# Antibody Fv variants against ribosomal protein bS6

The target was small ribosomal subunit protein bS6 from Hydrogenovibrio crunogenus.

Target sequence: MRHYEVVFLVHPDQSEQVPAMIERYRGLIEENGGAIHRLEDWGRRQLAYLINKVHKAHYILMNIECDQETLKELENLFYYNDAVLRDMFIKRNEAVTEPSVMASQKEDKRRGDK

Starting Fv, numbered sequentially along each chain: VH: QVQLQESGPGLVKPSETLSLTCTVSGFSRKRYFVHWVRQAPGKGLEWLGVIDGDGIAEYNTPFTSRLTISVDTSKNQFSLKLSSVTAADTAVYYCARDDFLALDHWGQGTLVTVSS VL: EIVLTQSPDFQSVTPKEKVTITCRASQSIDFYLHWYQQKPDQSPKLLIKHVRFLESGIPSRFSGSGSGTDFTLTINSLEAEDAATYYCQQTFVLPLTFGQGTKLEIK

Predicted structure:
């Protein structure tokens, strides 16, 4: 098992699918003995230039612990899902459970984001 | 393996058009964007523009009238043309891949000198 | 246009010391800030993306922090190979801009 930090961007027209996507990824990770140590919804955020003809994307942060087979399957789910615009995986040495700076800012602003 | 390489003439006369090519391999142009960045000798980095997988480009404001960035999908090549050059356009020119708004792979750069 | 101001412009450092480089944006850029390293006669190399995400292959002695307008690159135990010029970059709005650079030299 290794630790990863994952950021993925969802097409803003597909924001309603985000809860279901998260549950699918949670199921995949947990069914294979992994864990999600932090999950944050950063909401829709502006992009400096168009990605797939949109100026905004719905950002999701996950800190996960999984084996390499689960990681590969998750990468494939992102790659073949047209609603996922971009994704990024960073290996970490340990679990990250503390809220990010973006979670604190979001709480202070009291946006309608989930 | 991701690779980008700039090529073009190293010397251009004032008032003429600077033309460069960036040859790319090892990644899909549909998912990754290409940027052009330049660096005058001894100076910092200056962003020139970006082109997406559909050939749509965005330019830095001072260059909107002189700069064209394009792609030839049949050759995996990106091109830069900068018209009406002056000595101020002397620089090393880089192309770079954008992954998630960060420039994660850069070409080696090519020096272009604008001189009479 | 967003101006990124780095500090210091130049620093002479001793190996194994902690080094801190700052980048200040003229307006909030959220987390759309990246750090690059450039050694003499080489292309820039991405170190850190989106404030704190270390690029693959970059040593763990490099870290980034900050948000909004104030950002920091830290090298916890400087090595001789870290002598280079460091640039921050914002990708919040067009035009994309770089800081003026911070040159680190080894004493």
């Amino acid at each position: 098992m290794r630790h990863y930090e994952v950021v993925f961007l969802v097409h803003p027209d597909q924001s309603e699918q985000v809860p279901a996507m998260i549950e699918r990824y949670r199921g995949l990770i947990e069914e294979n003995g992994g864990a999600i140590h932090r999950l944050e919804d950063w909401g829709r955020r502006q992009l400096a230039y168009l990605i797939n003809k949109v100026h905004k994307a719905h950002y999701i942060l996950m800190n996960i612990e999984c084996d390499q087979e689960t990681l590969k399957e998750l990468e494939n789910l992102f790659y073949y899902n047209d609603a996922v615009l971009r994704d990024m995986f960073i290996k970490r040495n340990e679990a990250v459970t503390e809220p990010s700076v973006m979670a604190s800012q979001k709480e202070d602003k009291r946006r309608g984001d989930k | 393996q991701v690779q980008l390489q700039e090529s073009g003439p190293g010397l251009v006369k004032p008032s003429e058009t600077l033309s460069l090519t960036c040859t790319v391999s090892g990644f899909s142009r549909k998912r990754y964007f290409v940027h052009w960045v330049r660096q005058a000798p001894g100076k910092g980095l200056e962003w020139l523009g970006v082109i997406d997988g559909d050939g749509i480009a965005e330019y830095n404001t001072p260059f909107t009238s002189r700069l064209t960035i394009s792609v030839d999908t049949s050759k995996n090549q990106f091109s830069l043309k900068l018209s009406s050059v002056t000595a101020a356009d002397t620089a090393v020119y880089y192309c770079a891949r954008d992954d998630f708004l960060a420039l994660d792979h850069w070409g080696q750069g090519t020096l272009v000198t604008v001189s009479s | 246009e967003i101006v990124l101001t780095q500090s210091p412009d130049f620093q002479s450092v001793t190996p194994k010391e902690k080094v801190t480089i700052t980048c200040r944006a003229s307006q909030s850029i959220d987390f759309y800030l990246h750090w690059y390293q450039q050694k003499p006669d080489q292309s820039p190399k991405l170190l850190i993306k989106h404030v704190r995400f270390l690029e693959s292959g970059i040593p763990s002695r490099f870290s980034g922090s900050g948000s909004g307008t104030d950002f920091t690159l830290t090298i916890n135990s400087l090595e001789a190979e870290d002598a280079a010029t460091y640039y921050c970059q914002q990708t919040f709005v067009l035009p994309l801009t770089f800081g003026q650079g911070t040159k680190l030299e080894i004493k």

All structures, and all verdicts on how a change affected binding, were computed rather than measured.

## Heavy D98M and light F92V

Combining heavy D98M with light F92V decreased predicted affinity relative to the starting baseline. Heavy Asp98 had hydrogen-bonded to target Tyr49, a role methionine is poorly suited to, while light Phe92 had only grazed target Ala48. Losing that bond was a plausible cause, but the variant could not be placed reliably.

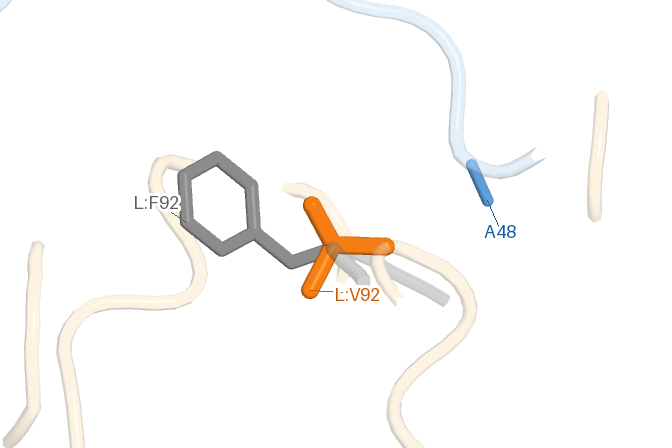
Light F92V beside target Ala48, with the old side chain gray, the new one orange and the target blue. Only one of the repeated predictions is pictured each time, with dashes for its possible hydrogen bonds; the text counts only contacts that most of the models share.

## Heavy R31D and D98I

The calculation disfavored heavy R31D with heavy D98I. Aspartate might have relieved the repulsion between heavy Arg31 and target Arg86, but isoleucine could not reproduce the hydrogen bond from heavy Asp98 to target Tyr49. With no dependable structure, that trade remained an inference.

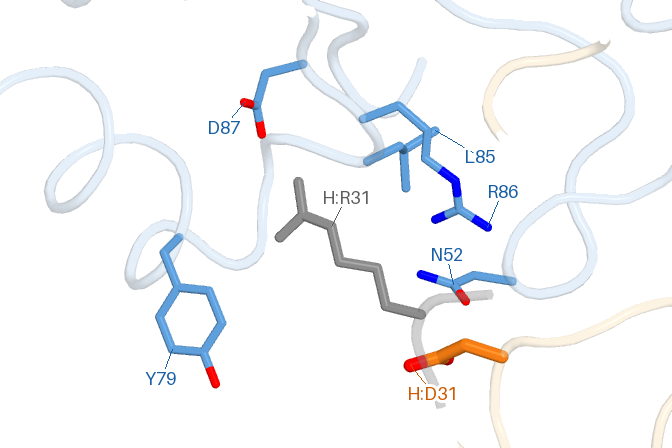
Heavy R31D near target Tyr79, Arg86 and Asp87.

## Light F31Y and T91A

With light F31Y and T91A, the Fv was less likely to bind, by the model. Light Phe31 had nestled among target Trp42, Arg45, Tyr59 and Met102, whereas light Thr91 hardly reached target Ala48. An added hydroxyl may have fitted that cluster poorly, though the new contacts were uncertain.

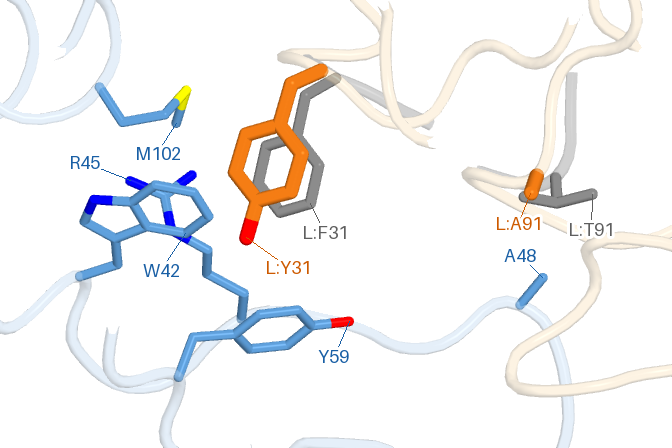
Light F31Y and T91A laid onto the baseline pose, with target Trp42, Arg45, Ala48, Tyr59 and Met102.

## Heavy L101M

Heavy L101M increased predicted affinity and became the baseline. In CDR-H3, methionine lay against target Tyr49 just as leucine had, and heavy His35 lost its hydrogen bond to that tyrosine. The contacts did not explain the gain; perhaps the flexible, unbranched side chain fitted the ring better.

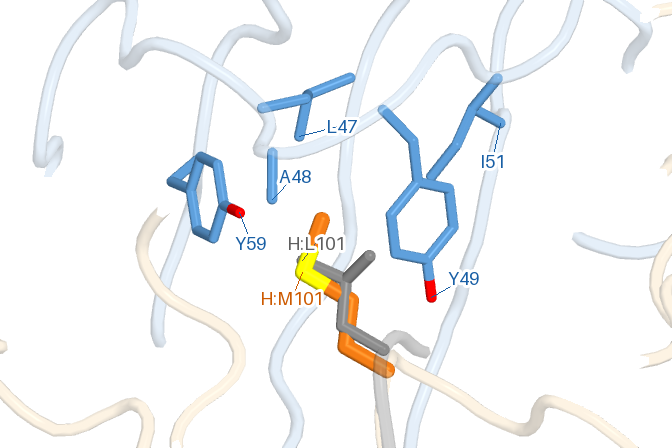
Heavy L101M among target Leu47, Tyr49, Ile51 and Tyr59.

## Heavy R31Y and D98E

The modelled interaction got weaker with heavy R31Y and D98E. Heavy Tyr31 replaced a loosely engaged arginine, hydrogen-bonding to target Asn52, touching Leu85 and bonding through its own backbone to Arg86. Heavy Glu98 kept the bond to target Tyr49 and added a salt bridge to Arg86. However, heavy Val50 lost contact with target Tyr49, so disturbed packing there may have outweighed the additions.

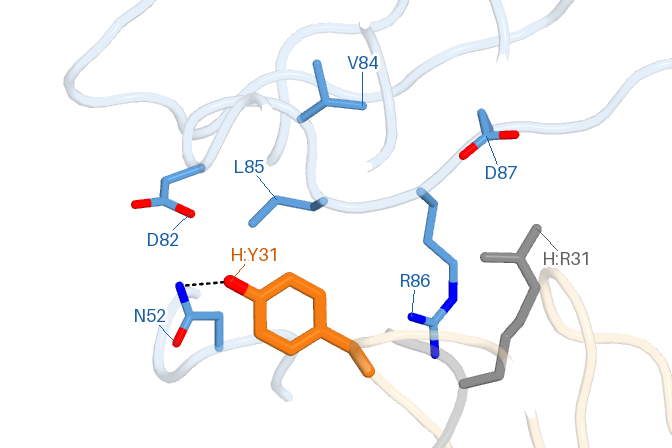
Heavy R31Y with target Asn52, Leu85 and Arg86.

## Heavy R31Y and light F53I

Pairing heavy R31Y with light F53I lowered predicted affinity. This time heavy Tyr31 merely brushed target Arg86, much as arginine had. Light Phe53 in CDR-L2 had covered target Glu5 and Ile90, but isoleucine reached only Ile90, suggesting that a broad ring suited this strand surface better.

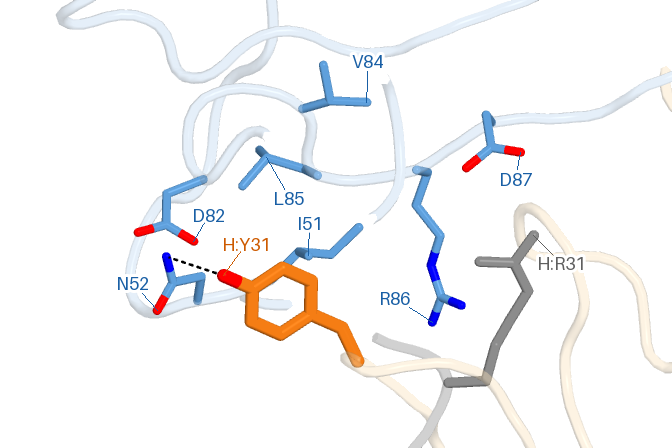
Heavy R31Y near target Ile51, Asn52, Arg86 and Asp87.

## Heavy F100I and light F92Y

Heavy F100I with light F92Y was strongly disfavored by the calculation. Heavy Phe100 had rested across target Val7, Leu9, Arg86, Asp87 and Met88, while light Phe92 was peripheral. A smaller, branched residue probably could not fill that largely hydrophobic patch, although no trustworthy pose emerged to confirm it.

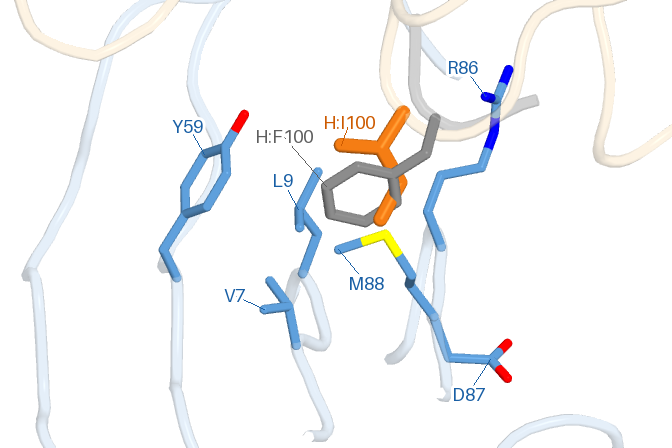
Heavy F100I with target Val7, Leu9 and Met88.

## Heavy R29M and light L94Y

Predicted affinity fell sharply with heavy R29M and light L94Y. Heavy Arg29 had formed a salt bridge with target Asp82 and a hydrogen bond to the Tyr79 backbone, neither of which methionine could replace. Light Leu94 had sat against target Ala48, where tyrosine may have been too bulky. The variant's placement was unresolved, leaving both explanations open.

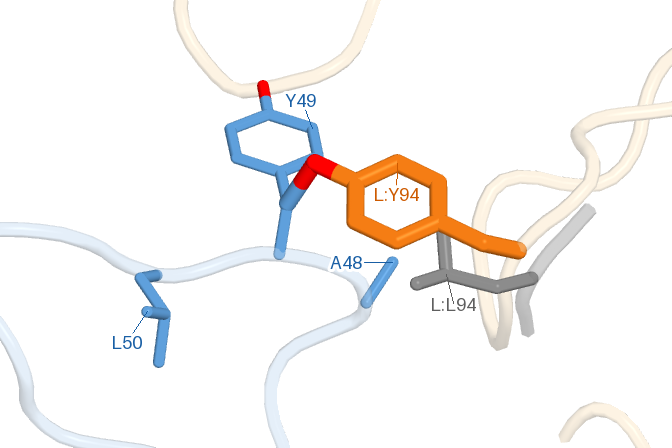
Light L94Y beside target Ala48, Tyr49 and Leu50.

## Heavy F33M and light V93Q

Heavy F33M with light V93Q made the modelled interaction much stronger, and both entered the baseline. Heavy Phe33 had contacted target Tyr49, Ile51 and Arg86; methionine kept only Tyr49. Light Gln93, like valine, scarcely met target Ala48.

Elsewhere, heavy Glu58 gained contact with target Tyr49 and a hydrogen bond to the Leu50 backbone. Heavy Arg31 settled against target Tyr79, while heavy Lys30 lost its bond to that residue's backbone. The slimmer methionine may have let the loops reseat, but neither change was tested alone.

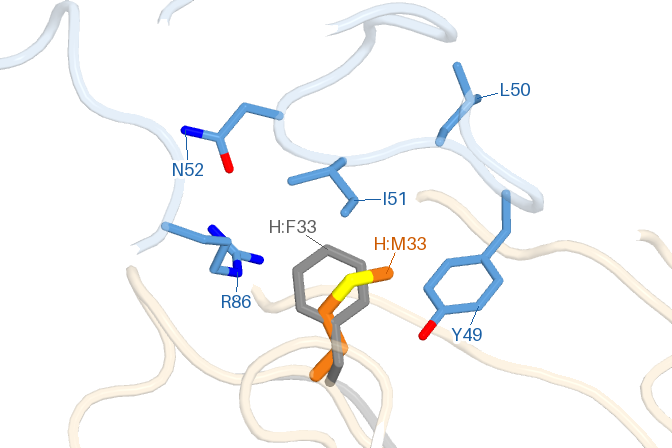
Heavy F33M with target Tyr49, Ile51 and Arg86.

## Light T91V and L94Q

The calculation favored light T91V with L94Q, and the pair was carried forward. Light Val91 stayed as marginal to target Ala48 as threonine had been. Light Gln94 exchanged leucine's packing against target Ala48 and Tyr49 for a hydrogen bond to the Ala48 backbone, plausibly a good match for an exposed loop.

CDR-H1 also shifted: heavy Arg29 engaged target Tyr79 and Asp82, and heavy Lys30 took over from heavy Arg31 at the target Phe78 backbone. The gain therefore had no single clear source.

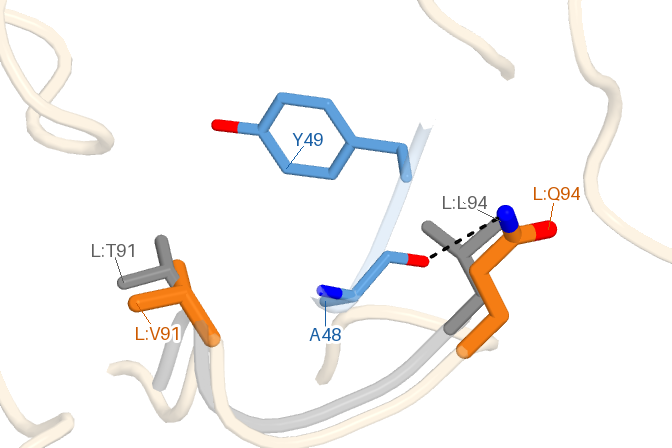
Light L94Q and T91V near target Ala48 and Tyr49.

## Light F92M

Light F92M left predicted affinity about the same and was not kept. Both side chains only skimmed target Ala48, consistent with this CDR-L3 position contributing little directly.

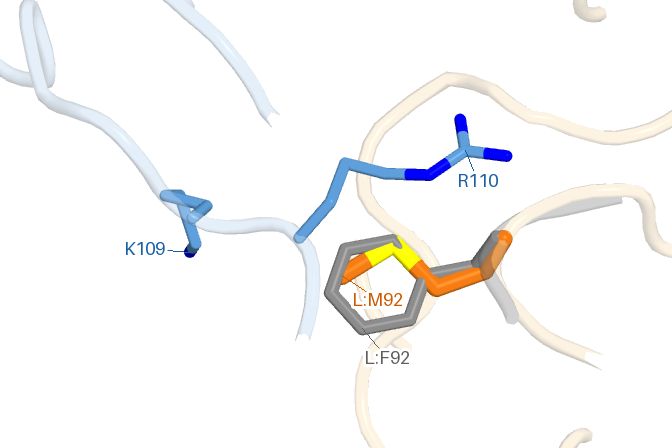
Light F92M with target Lys109 and Arg110.

## Heavy K30M and M33W

By the model, heavy K30M with M33W was far less likely to bind. Heavy Lys30 had hydrogen-bonded to the backbones of target Phe78, Tyr79, Asn81 and Val84. Methionine made no lasting contact, and heavy Arg29 also let go of target Tyr79 and Asp82. Heavy Trp33 still touched target Tyr49. Loss of the polar network seemed a likely cause, though tryptophan's bulk may have contributed.

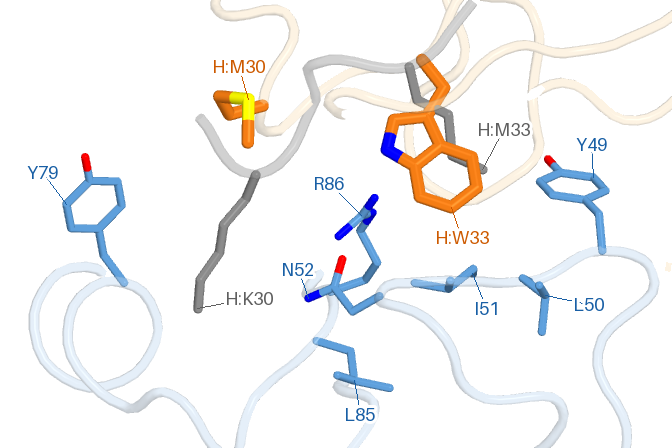
Heavy M33W and K30M with target Tyr49, Tyr79 and Arg86.

## Heavy R29H

The modelled interaction was essentially unchanged by heavy R29H, so the baseline kept arginine. Histidine gave up the contacts with target Tyr79 and Asp82, and heavy Lys30 lost backbone bonds too. Meanwhile, heavy Arg31 picked up target Tyr79 and the Phe78 and Val84 backbones, apparently compensating for its neighbors.

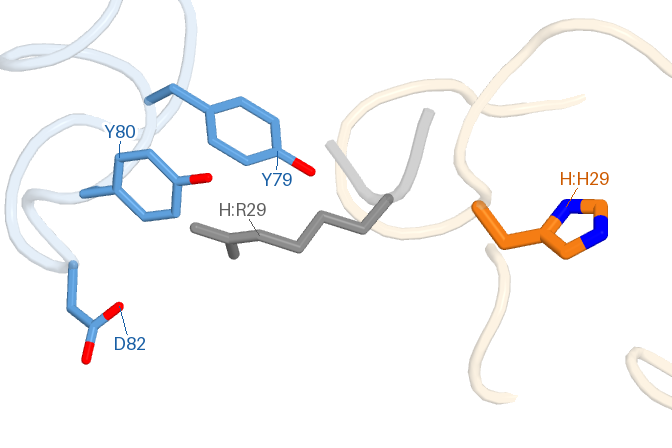
Heavy R29H near target Tyr79, Tyr80 and Asp82.

## Heavy D98E and light L96Y

Heavy D98E with light L96Y greatly decreased predicted affinity. Heavy Asp98 and light Leu96 had both bordered target Tyr49, with the aspartate hydrogen-bonded to it. Enlarging both may have crowded the tyrosine, but the geometry was too uncertain to tell.

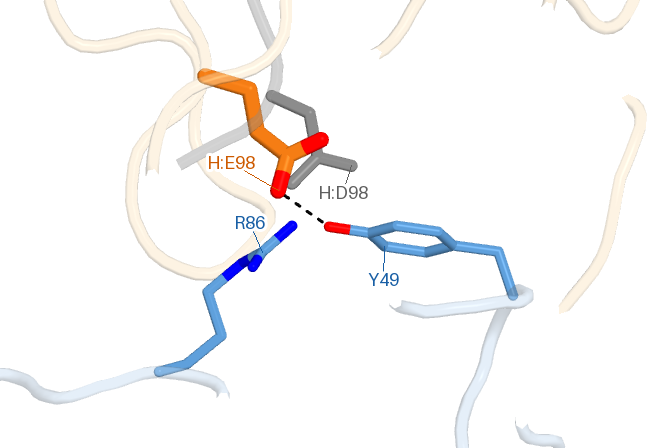
Heavy D98E with target Tyr49 and Arg86.

## Heavy E58Y

On its own, heavy E58Y made the modelled interaction much weaker. This CDR-H2 glutamate had contacted target Tyr49 and Leu50 and hydrogen-bonded to the Leu50 backbone. Tyrosine retained only the Tyr49 contact, and heavy Arg29 and Lys30 lost contacts with target Tyr79. A new salt bridge from heavy Asp54 to target Lys53 did not compensate, suggesting that the carboxylate's backbone bond had helped position the heavy chain.

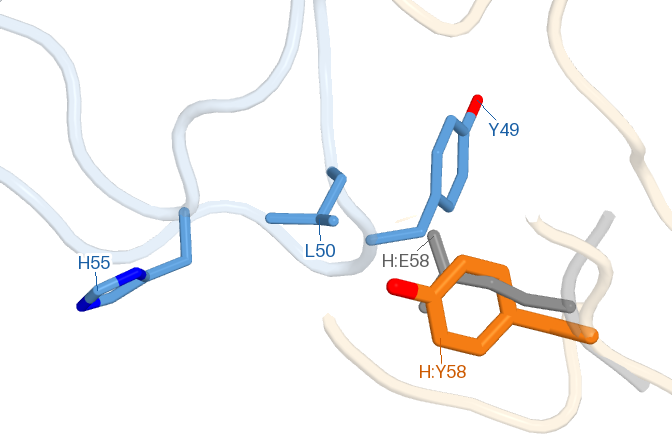
Heavy E58Y beside target Tyr49, Leu50 and His55.

## Heavy D54E and F100Y

The variant carrying heavy D54E and F100Y was disfavored by the calculation. Heavy Glu54 turned a simple contact with target Lys53 into a salt bridge, and heavy Tyr100 covered the same residues as phenylalanine. CDR-H1 rearranged, gaining some bonds while heavy Arg29 lost its hold on target Tyr79 and Asp82. A hydroxyl near target Val7 and Leu9 may have been costly to bury, though the contacts gave no clear answer.

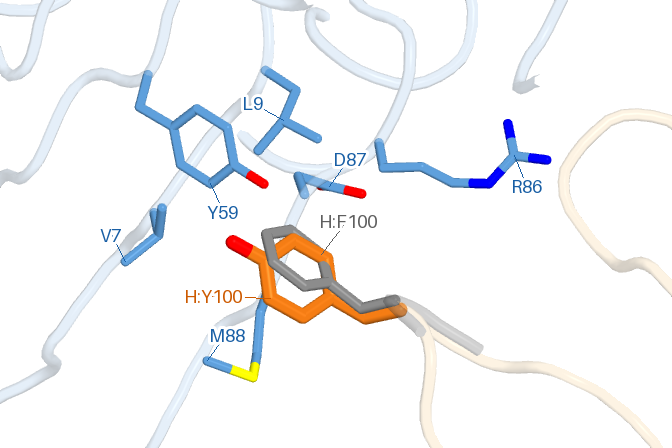
Heavy F100Y with target Val7, Leu9, Tyr59 and Met88.

## Light R52Y and V91P

Light R52Y with V91P decreased predicted affinity. Light Arg52 had formed a salt bridge with target Glu5 despite nearby target Arg38 and Arg92; tyrosine found no stable partner. Light Pro91 remained at the fringe of target Ala48, and light Phe31 lost contact with target Tyr59. Either the missing charge pair or proline's backbone constraint could have been responsible.

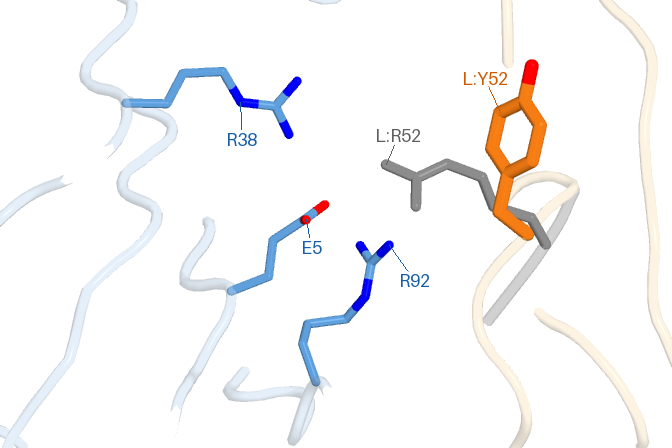
Light R52Y near target Glu5, Arg38 and Arg92.

## Heavy F33M and L101M with light T91V, V93Q and L94Q

The best design carried these five changes. The calculation strongly favored it over the start, and its interface was predicted with confidence.

Final Fv: VH: QVQLQESGPGLVKPSETLSLTCTVSGFSRKRYMVHWVRQAPGKGLEWLGVIDGDGIAEYNTPFTSRLTISVDTSKNQFSLKLSSVTAADTAVYYCARDDFMALDHWGQGTLVTVSS VL: EIVLTQSPDFQSVTPKEKVTITCRASQSIDFYLHWYQQKPDQSPKLLIKHVRFLESGIPSRFSGSGSGTDFTLTINSLEAEDAATYYCQQVFQQPLTFGQGTKLEIK

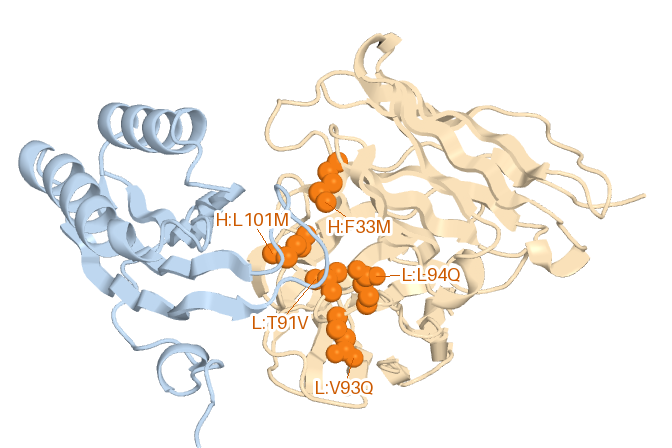
The whole final complex, with the target pale blue, the binder pale orange and side chains that differ from the start as orange spheres.

## What this target wanted from a binder

The predictions favored a close but uncrowded fit around target Tyr49, built from heavy Met33, His35, Val50, Glu58, Asp98 and Met101 and light Leu96. Single changes supported flexible methionine over leucine at heavy 101 and glutamate over tyrosine at heavy 58. Every replacement of heavy Asp98 was disfavored, although each came with a second change.

On the target's strands, the favored designs kept plain aromatic rings: heavy Phe100 over target Val7, Leu9 and Met88, light Phe31 by target Trp42, and light Phe53 by target Ile90. They also kept salt bridges from light Asp30 to target Arg45 and from light Arg52 to target Glu5.

Exposed target backbone was best matched, in the model, by polar side chains: heavy Lys30 around target Phe78 to Val84, heavy Glu58 at target Leu50, and light Gln94 at target Ala48. Heavy 29 tolerated histidine, and light 92 tolerated methionine.

The predictions argued against larger aromatics around target Tyr49, hydroxyls on heavy Phe100 or light Phe31, and removing the polar groups at heavy 30 or 98, mostly on evidence from paired changes. An extra salt bridge did not ensure higher predicted affinity when established contacts were lost along with it.